Mutating a minibinder against a MaoC-like domain-containing protein

Target, a MaoC-like domain-containing protein from the Terrabacteria group: MGHRAGSEAGATGMDTGATAPETRGYDDMADQVYFEDISVGQELPPIKIAPDKQQLVKFAAGSGDFNPLHFDENFPLLKPMGLTENIVHGRFKYAQVGRVVFALAGYKGRVKKFGVSYRGMDMLNKQITAGGVVTAKRQEGGENLVDLDVWTEDPDGKKTTPGTAIVALPSRG

Starting binder: GRFSIHIRVYDDDDDDDDDSIEKEYIFDYDLEDELKEFLDDDLSDASKFNAVVSKKLSLASPLVDYFLEQGKRVDLLFEED

This is the structural model for those sequences.
Amino acid sequence: MGHRAGSEAGATGMDTGATAPETRGYDDMADQVYFEDISVGQELPPIKIAPDKQQLVKFAAGSGDFNPLHFDENFPLLKPMGLTENIVHGRFKYAQVGRVVFALAGYKGRVKKFGVSYRGMDMLNKQITAGGVVTAKRQEGGENLVDLDVWTEDPDGKKTTPGTAIVALPSRG
Amino acid sequence: GRFSIHIRVYDDDDDDDDDSIEKEYIFDYDLEDELKEFLDDDLSDASKFNAVVSKKLSLASPLVDYFLEQGKRVDLLFEED
């Protein structure tokens, strides 16, 4: 069984220090995706993670963002902000979306455009699902382009970090 | 070639649904200059490009978090020119 799932080419391209033990399970999706193999409407393999306090503290250490909003349940500003729980770093969520996009690009593909909007907060210990869907395929300037909607969503299905991306994929010929 | 990273911070105080940008930070990079850091060629050209982009996006993220913690709406965008 091959475990070379985009470890170099795309899955780790965000370099944010976020570690999620369960998200390494894209074994058979490690192979390069080719333009001819993907279809409009196809859903990308999701990444699911429910960061606990230890993971957010580790992320703070790796990222340098030690705002206690992310890990101190007694932080005095939580209540004025209307929060009953610690919230996940924006950079953590952005990294999860990036893992989806760069995993698609793989070893031979290139991310041409990638943008996210931060539209909601995600709470400590609650599942975040990073996902995406192919919205179009086109050929421009000798490149095979795939347009994507991408996101993180909370357990209720609300897209708290929506975005778009464009990935150039190789052709099988 | 060139690429850019934009951080757009939106003004919360408007009278309609149109978003207006309060601040925008633009970071422009020369791709060839950035690729010089990958002179070791165990990576494909595409992998080197993606690694450069990922690095620059990661370096922009602290500014995004700064505005998010102030309750601002923020977009983070990458685009190859």

All structures and outcomes here come from computation, and none has been measured.

Mutant 1. S54K changes Ser54, on the binder's second helix, which only grazes the target's Phe102. The predicted binding call is a gain. Lysine packs against Phe102, probably because its long hydrocarbon stem reaches a ring that serine scarcely can. This mutant becomes the incumbent.

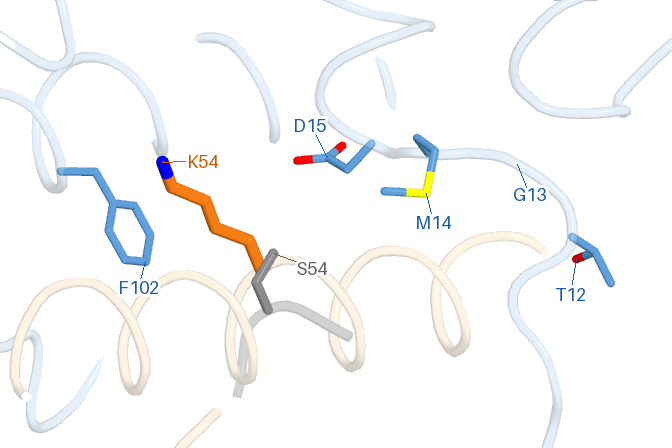
S54K near the target's Met14 and Phe102, with the old side chain gray, the new one orange and target residues blue. These views use one predicted model apiece and draw its polar contacts as dashes; the discussion ignores those that don't recur across predictions.

Mutant 2. S44T alters a binder loop serine that packs against the target's Tyr107 and hydrogen-bonds to it through both backbone and side chain. As a result, predicted affinity holds. Threonine keeps only the side-chain bond to the Tyr107 backbone, suggesting that the shared hydroxyl is enough. The incumbent stays.

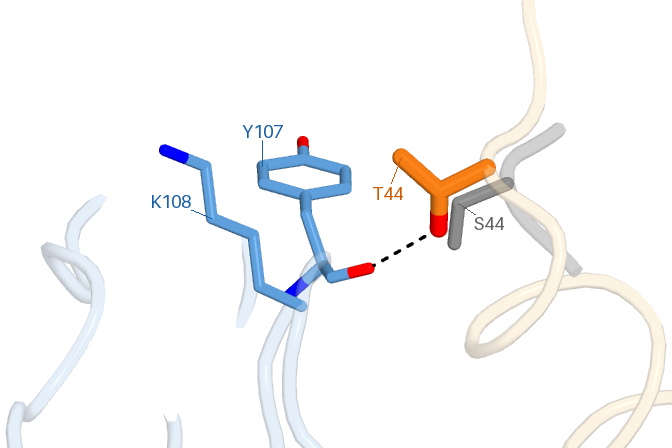
S44T beside the target's Tyr107 and Lys108.

Mutant 3. G71F replaces a binder loop glycine in faint contact with the target's Met81. The substitution sharply reduces predicted affinity and is dropped. The mutant cannot be placed on the target with confidence. Glycine permits backbone angles that other residues resist, and this loop may need them.

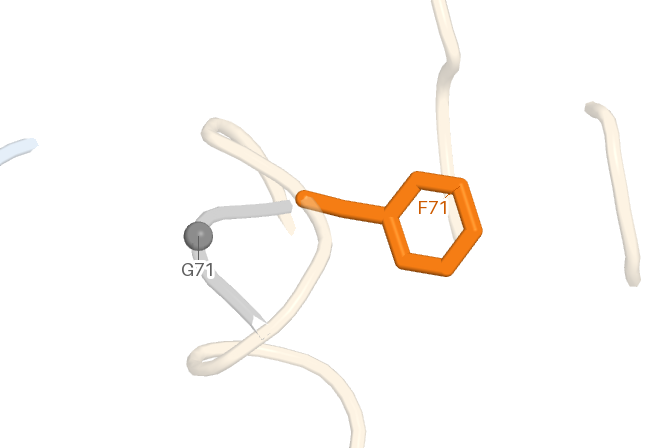
G71F, with no target residue close enough to draw.

Mutant 4. D65E lengthens the binder's Asp65, a second-helix residue that lies near the target's own Asp65, packs against its Gly90 and hydrogen-bonds to the backbone of Gly90 and Arg91. The computed call is no change, so aspartate stays. Glutamate repeats these contacts, including the nearby like charge, which may explain the tie, although the binder's Glu69 loses its contacts with the target's Leu69 and His70.

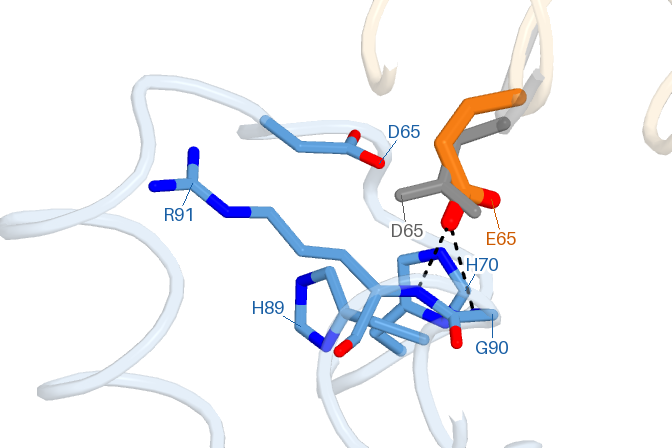
D65E among the target's Asp65, Gly90 and Arg91.

Mutant 5. D28Y, N50E, K55I and E79W come together. The binder's Asn50, on the second helix, packs against the target's Phe102 and hydrogen-bonds to the backbone of Gly109 and Val111. Binder Glu79 brushes target Lys112 and Lys113, while Asp28 and Lys55 have no lasting contact. Predicted affinity decreases steeply, and the set is discarded. Trp79 packs against Lys113, but the binder shifts, and hydrogen bonds vanish at position 50 and at the target's Tyr107. Glutamate lacks asparagine's hydrogen-bond donor, a plausible cause that this mutant does not isolate.

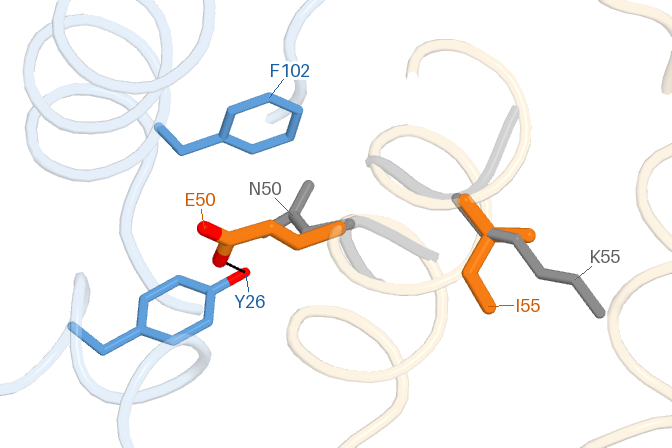
N50E and K55I with the target's Tyr26 and Phe102, the old binder laid onto the new pose.

Mutant 6. A46V, S58T, L59M and E80S affect the binder's second helix and third strand. Ala46 rests against the target's Lys108, Ser58 hydrogen-bonds to its Arg91 and Tyr94, and Glu80 forms salt bridges with its Arg110 and Lys112. Leu59 has no stable contact. The substitutions reduce predicted affinity and are not kept. The binder moves, Val46 meets Tyr107 instead, Thr58 only skims Arg91, and Ser80 bonds to the target's backbone without the salt bridges. Any of these could contribute.

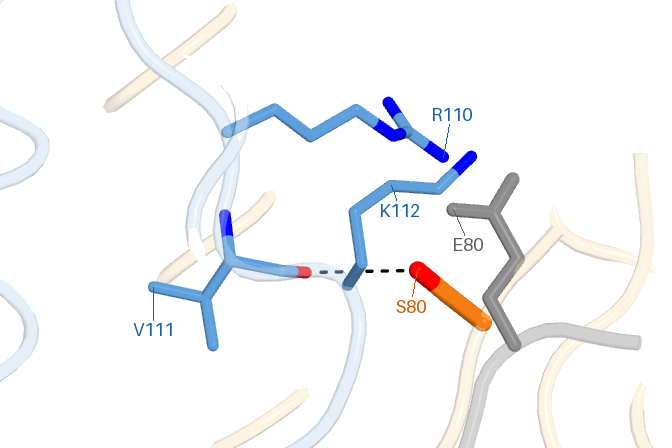
E80S beside the target's Arg110, Val111 and Lys112.

Mutant 7. L31E, S44N, L76Y and L77V are combined. The binder's Leu31 grazes the target's Arg110, and Ser44 holds Tyr107. On the binder's third strand, Leu76 packs against target Tyr94 and pairs backbones with Val116, while Leu77 lies against Lys113 and Gly115. The predicted call is a large loss, and the incumbent stands. In a different pose, Asn44 leaves Tyr107 and Glu31 makes no lasting contact. Val77 keeps its partners, and Tyr76 adds Arg91 and Tyr118. The lost loop anchor or tyrosine's bulk may be responsible, but their effects cannot be separated.

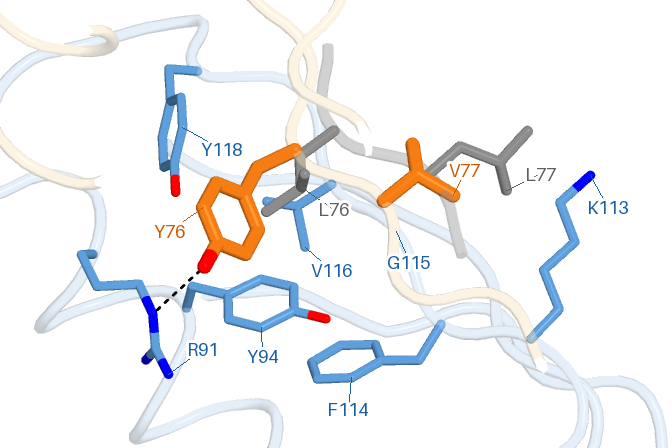
L76Y and L77V near the target's Arg91, Tyr94, Lys113, Gly115 and Tyr118.

Mutant 8. F49L removes a ring on the binder's second helix that lies against the target's Arg110. Modelled affinity holds, and phenylalanine stays. Leucine packs against the same arginine, so this contact apparently needs no aromatic ring.

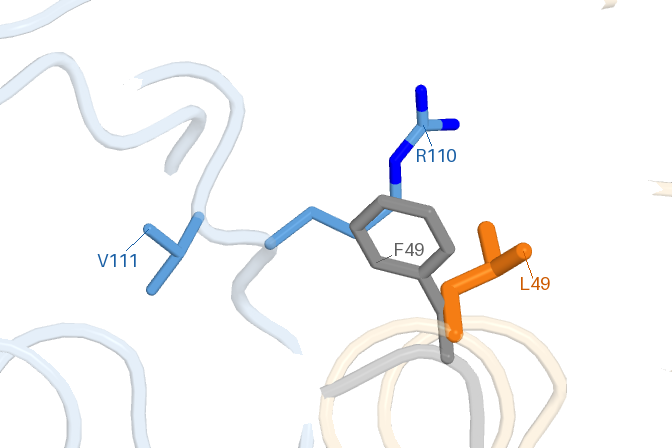
F49L beside the target's Arg110 and Val111.

Mutant 9. S61L changes a serine on the binder's second helix that touches the target's Arg91. The substitution enhances predicted affinity, giving a new incumbent. Leucine contacts both Arg91 and Tyr94, and the binder's Asp65 gains packing against Arg91. A branched nonpolar group probably suits the arginine's stem and the tyrosine's ring.

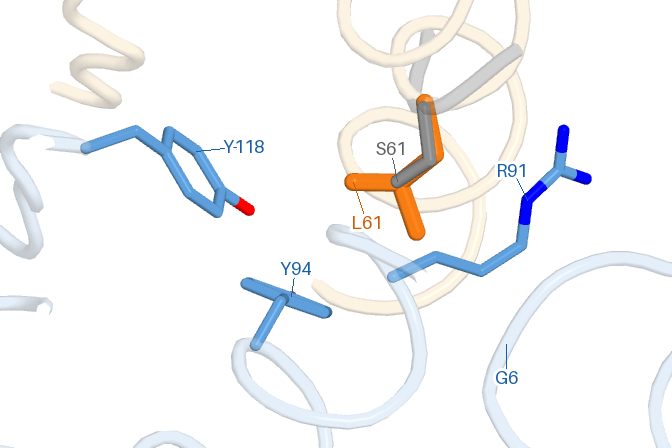
S61L near the target's Arg91, Tyr94 and Tyr118.

Mutant 10. D18E lengthens a binder loop aspartate with no persistent target contact. The computed call is no change, and it is not adopted. Glutamate also finds no partner, which likely explains the result.

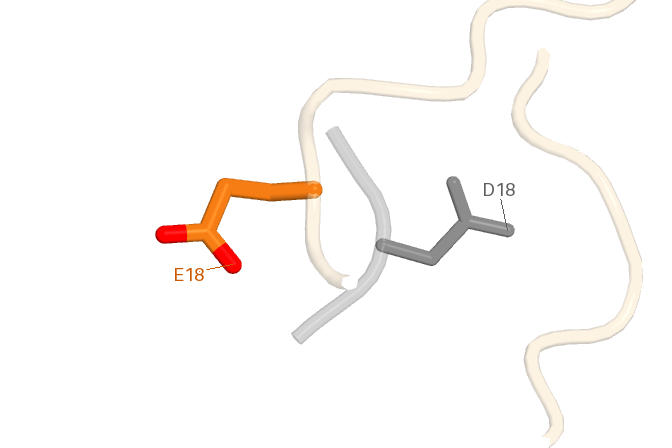
D18E, with no target residue near enough to draw.

Mutant 11. A46G removes the methyl group with which the binder's Ala46 meets the target's Lys108 and Arg110. As a result, predicted affinity decreases, so alanine stays. Glycine only brushes Tyr107 and Gly109, and the binder's Asp42 and Ser44 lose backbone hydrogen bonds to Tyr107. The methyl probably supplies a snug fit and steadies the helix.

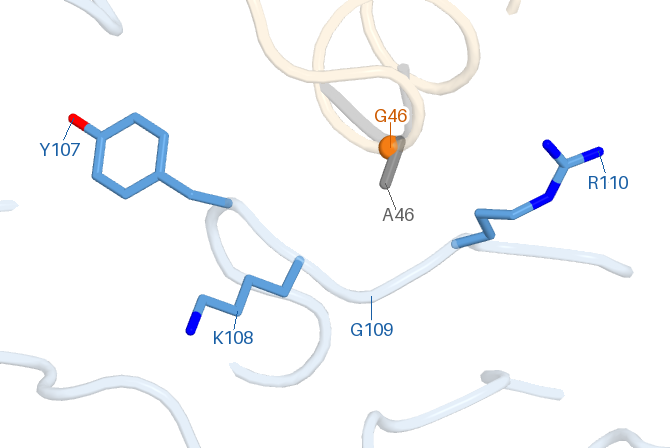
A46G beside the target's Tyr107, Lys108, Gly109 and Arg110.

Mutant 12. L77M alters the binder strand leucine that lies against the target's Lys113. The substitution is predicted to be neutral and is left behind. Methionine touches Gly115 as well, while the binder's Asp65 loses its bond to target Gly90. The two similarly sized nonpolar side chains seem interchangeable here.

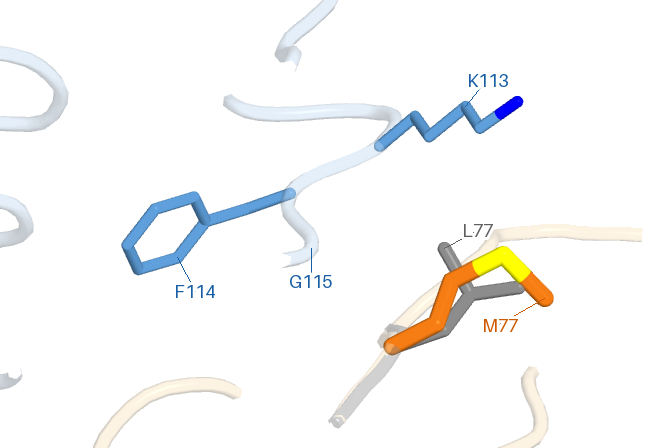
L77M near the target's Lys113, Phe114 and Gly115.

Mutant 13. D13F, D15S, S44T and F49H come together. The binder's Asp13 and Asp15, in an acidic loop, have no settled contacts, while Ser44 holds the target's Tyr107 and Phe49 meets its Arg110. The predicted call is a gain, and all four mutations enter the incumbent.

Phe13 packs against the target's Tyr118, Arg119 and Gly120. Arg119 also gains a hydrogen bond from the Ser15 backbone and salt bridges from the binder's Asp16 and Asp18. His49 keeps Arg110 and bonds to the target's Val111 backbone, while Thr44 retains one bond to Tyr107. A few contacts elsewhere are lost. S44T alone was neutral, so the newly engaged loop or His49 more likely explains the gain, though neither is isolated.

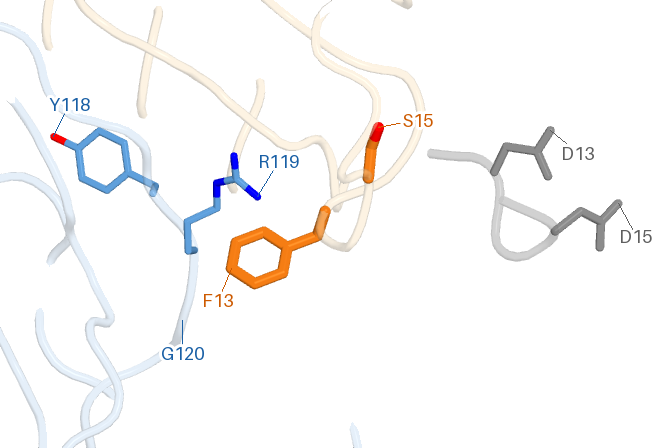
D13F and D15S with the target's Tyr118, Arg119 and Gly120, the old binder laid onto the new pose.

Mutant 14. A46F, L68M, E69N and V74N are combined. On the binder's second helix, Ala46 meets the target's Lys108, Leu68 meets Tyr118, and Glu69 hydrogen-bonds to Asn67 near the target's Asp65. Binder Val74 pairs backbones with Tyr118. Predicted affinity decreases greatly, and the set is rejected. Met68 adds target Met121, Asn69 bonds to target Asp65 and His70, and Asn74 keeps the pairing. However, Phe46 leaves Lys108, and the binder's Ser47 loses Tyr107 while its Ser15 and Asp18 lose Arg119. Crowding at position 46 is one possible cause among several.

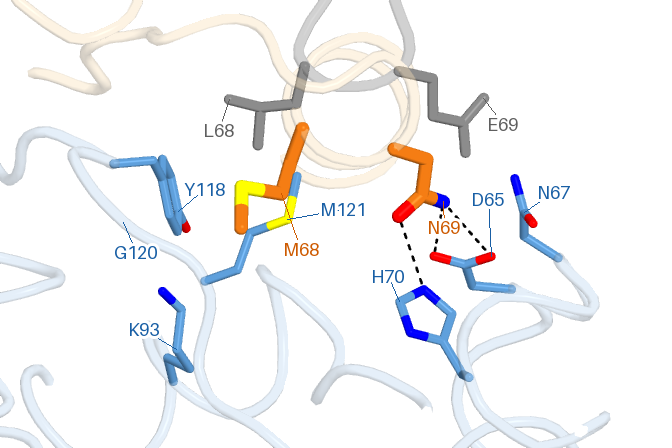
E69N and L68M near the target's Asp65, Asn67, His70, Tyr118 and Met121.

Mutant 15. D16E, H49Y, L77F and E80I change four contacting binder residues. Asp16 forms a salt bridge with the target's Arg119, His49 meets Arg110 and Val111, Leu77 touches Lys113, and Glu80 bridges to Arg110 and Lys112. The substitutions strongly reduce predicted affinity and are dropped. Tyr49 preserves histidine's contacts, but Glu16 and Phe77 make only glancing ones, and Ile80 keeps the backbone pairing without the charge. Losing salt bridges at both ends of the target's strand may matter, although no mutation is tested alone.

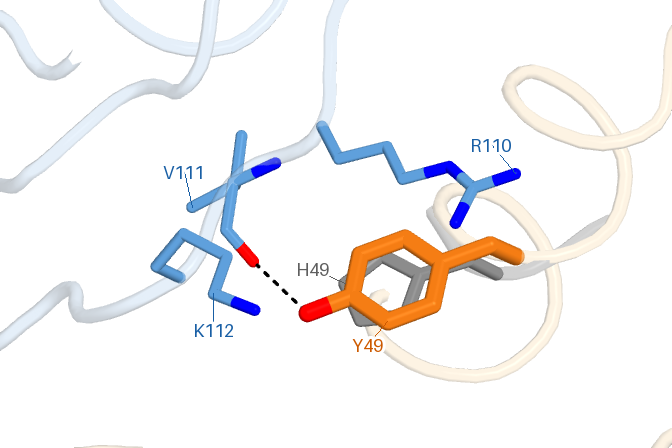
H49Y beside the target's Arg110, Val111 and Lys112.

Mutant 16. L61R replaces the binder leucine lying against the target's Arg91 and Tyr94. The computed call is a loss, so leucine stays. Arginine touches both residues, but binder Asp18 loses its bridge to Arg119 and binder Leu57 leaves Phe114. A positive charge beside Arg91 is probably unwelcome, so length alone does not reproduce leucine's benefit.

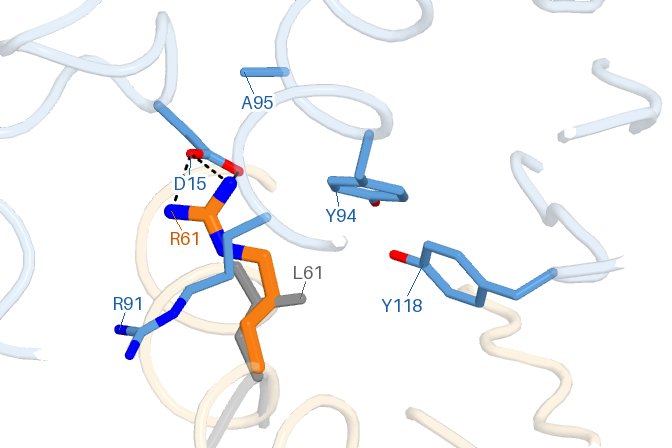
L61R near the target's Arg91, Tyr94 and Tyr118.

Mutant 17. D41N neutralizes a binder loop aspartate without a lasting target contact. Expected affinity holds, and the incumbent is unchanged. Asparagine makes no stable contact either, suggesting that this charge matters little.

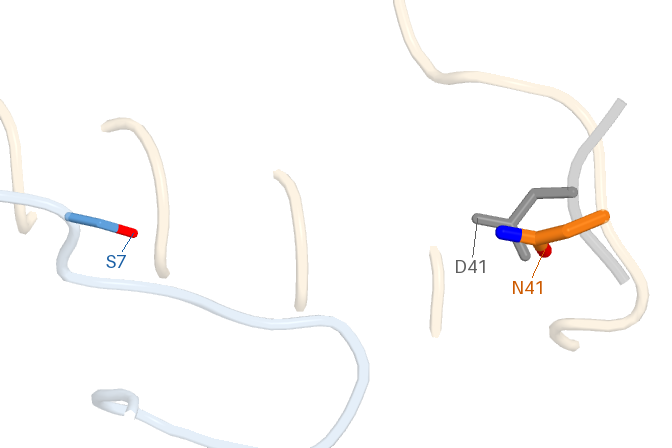
D41N near the target's Ser7.

Mutant 18. D18E returns, now that the binder's Asp18 forms a salt bridge with the target's Arg119. The substitution is neutral for predicted affinity, and aspartate stays. Glutamate maintains the bridge, so either acid seems able to reach.

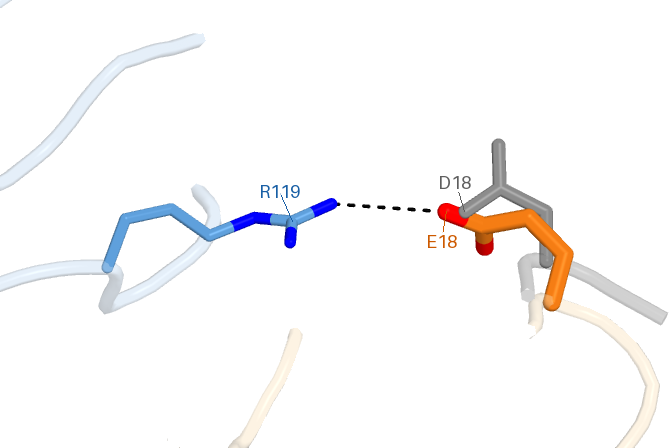
D18E beside the target's Arg119.

The best design is mutant 13, carrying D13F, D15S, S44T, F49H, S54K and S61L. Its modelled interface is confident, and its predicted binding is far better than the starting binder's.

Final binder: GRFSIHIRVYDDFDSDDDDSIEKEYIFDYDLEDELKEFLDDDLTDASKHNAVVKKKLSLALPLVDYFLEQGKRVDLLFEED

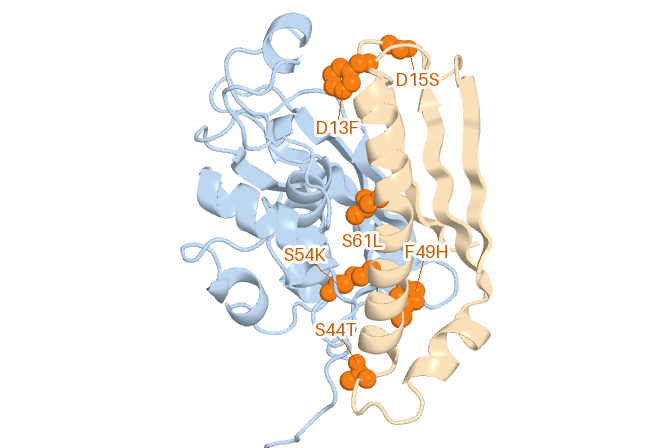
The final complex, with the target pale blue, the binder pale orange and side chains that differ from the start as orange spheres.

The predictions favor a binder whose strand, at positions 74 to 80, pairs with the target's backbone from Lys112 to Tyr118, with an adjacent helix covering Arg91, Tyr94 and Phe102. The clearest preferences are for a long side chain such as lysine at binder position 54, nonpolar leucine at 61, alanine at 46 and glycine at 71. Serine or threonine at 44 holds the target's Tyr107, and positions 49 and 77 tolerate some variation.

Combined mutations give weaker support for the binder's Phe13 and Ser15 with acids at 16 and 18 around the target's Arg119, for Asn50 bonding to the target's backbone, and for Glu80 facing Arg110 and Lys112. The predictions disfavor arginine at 61, glycine at 46, phenylalanine at 71, and combinations that loosen the hold on Tyr107 or strip away the salt bridges.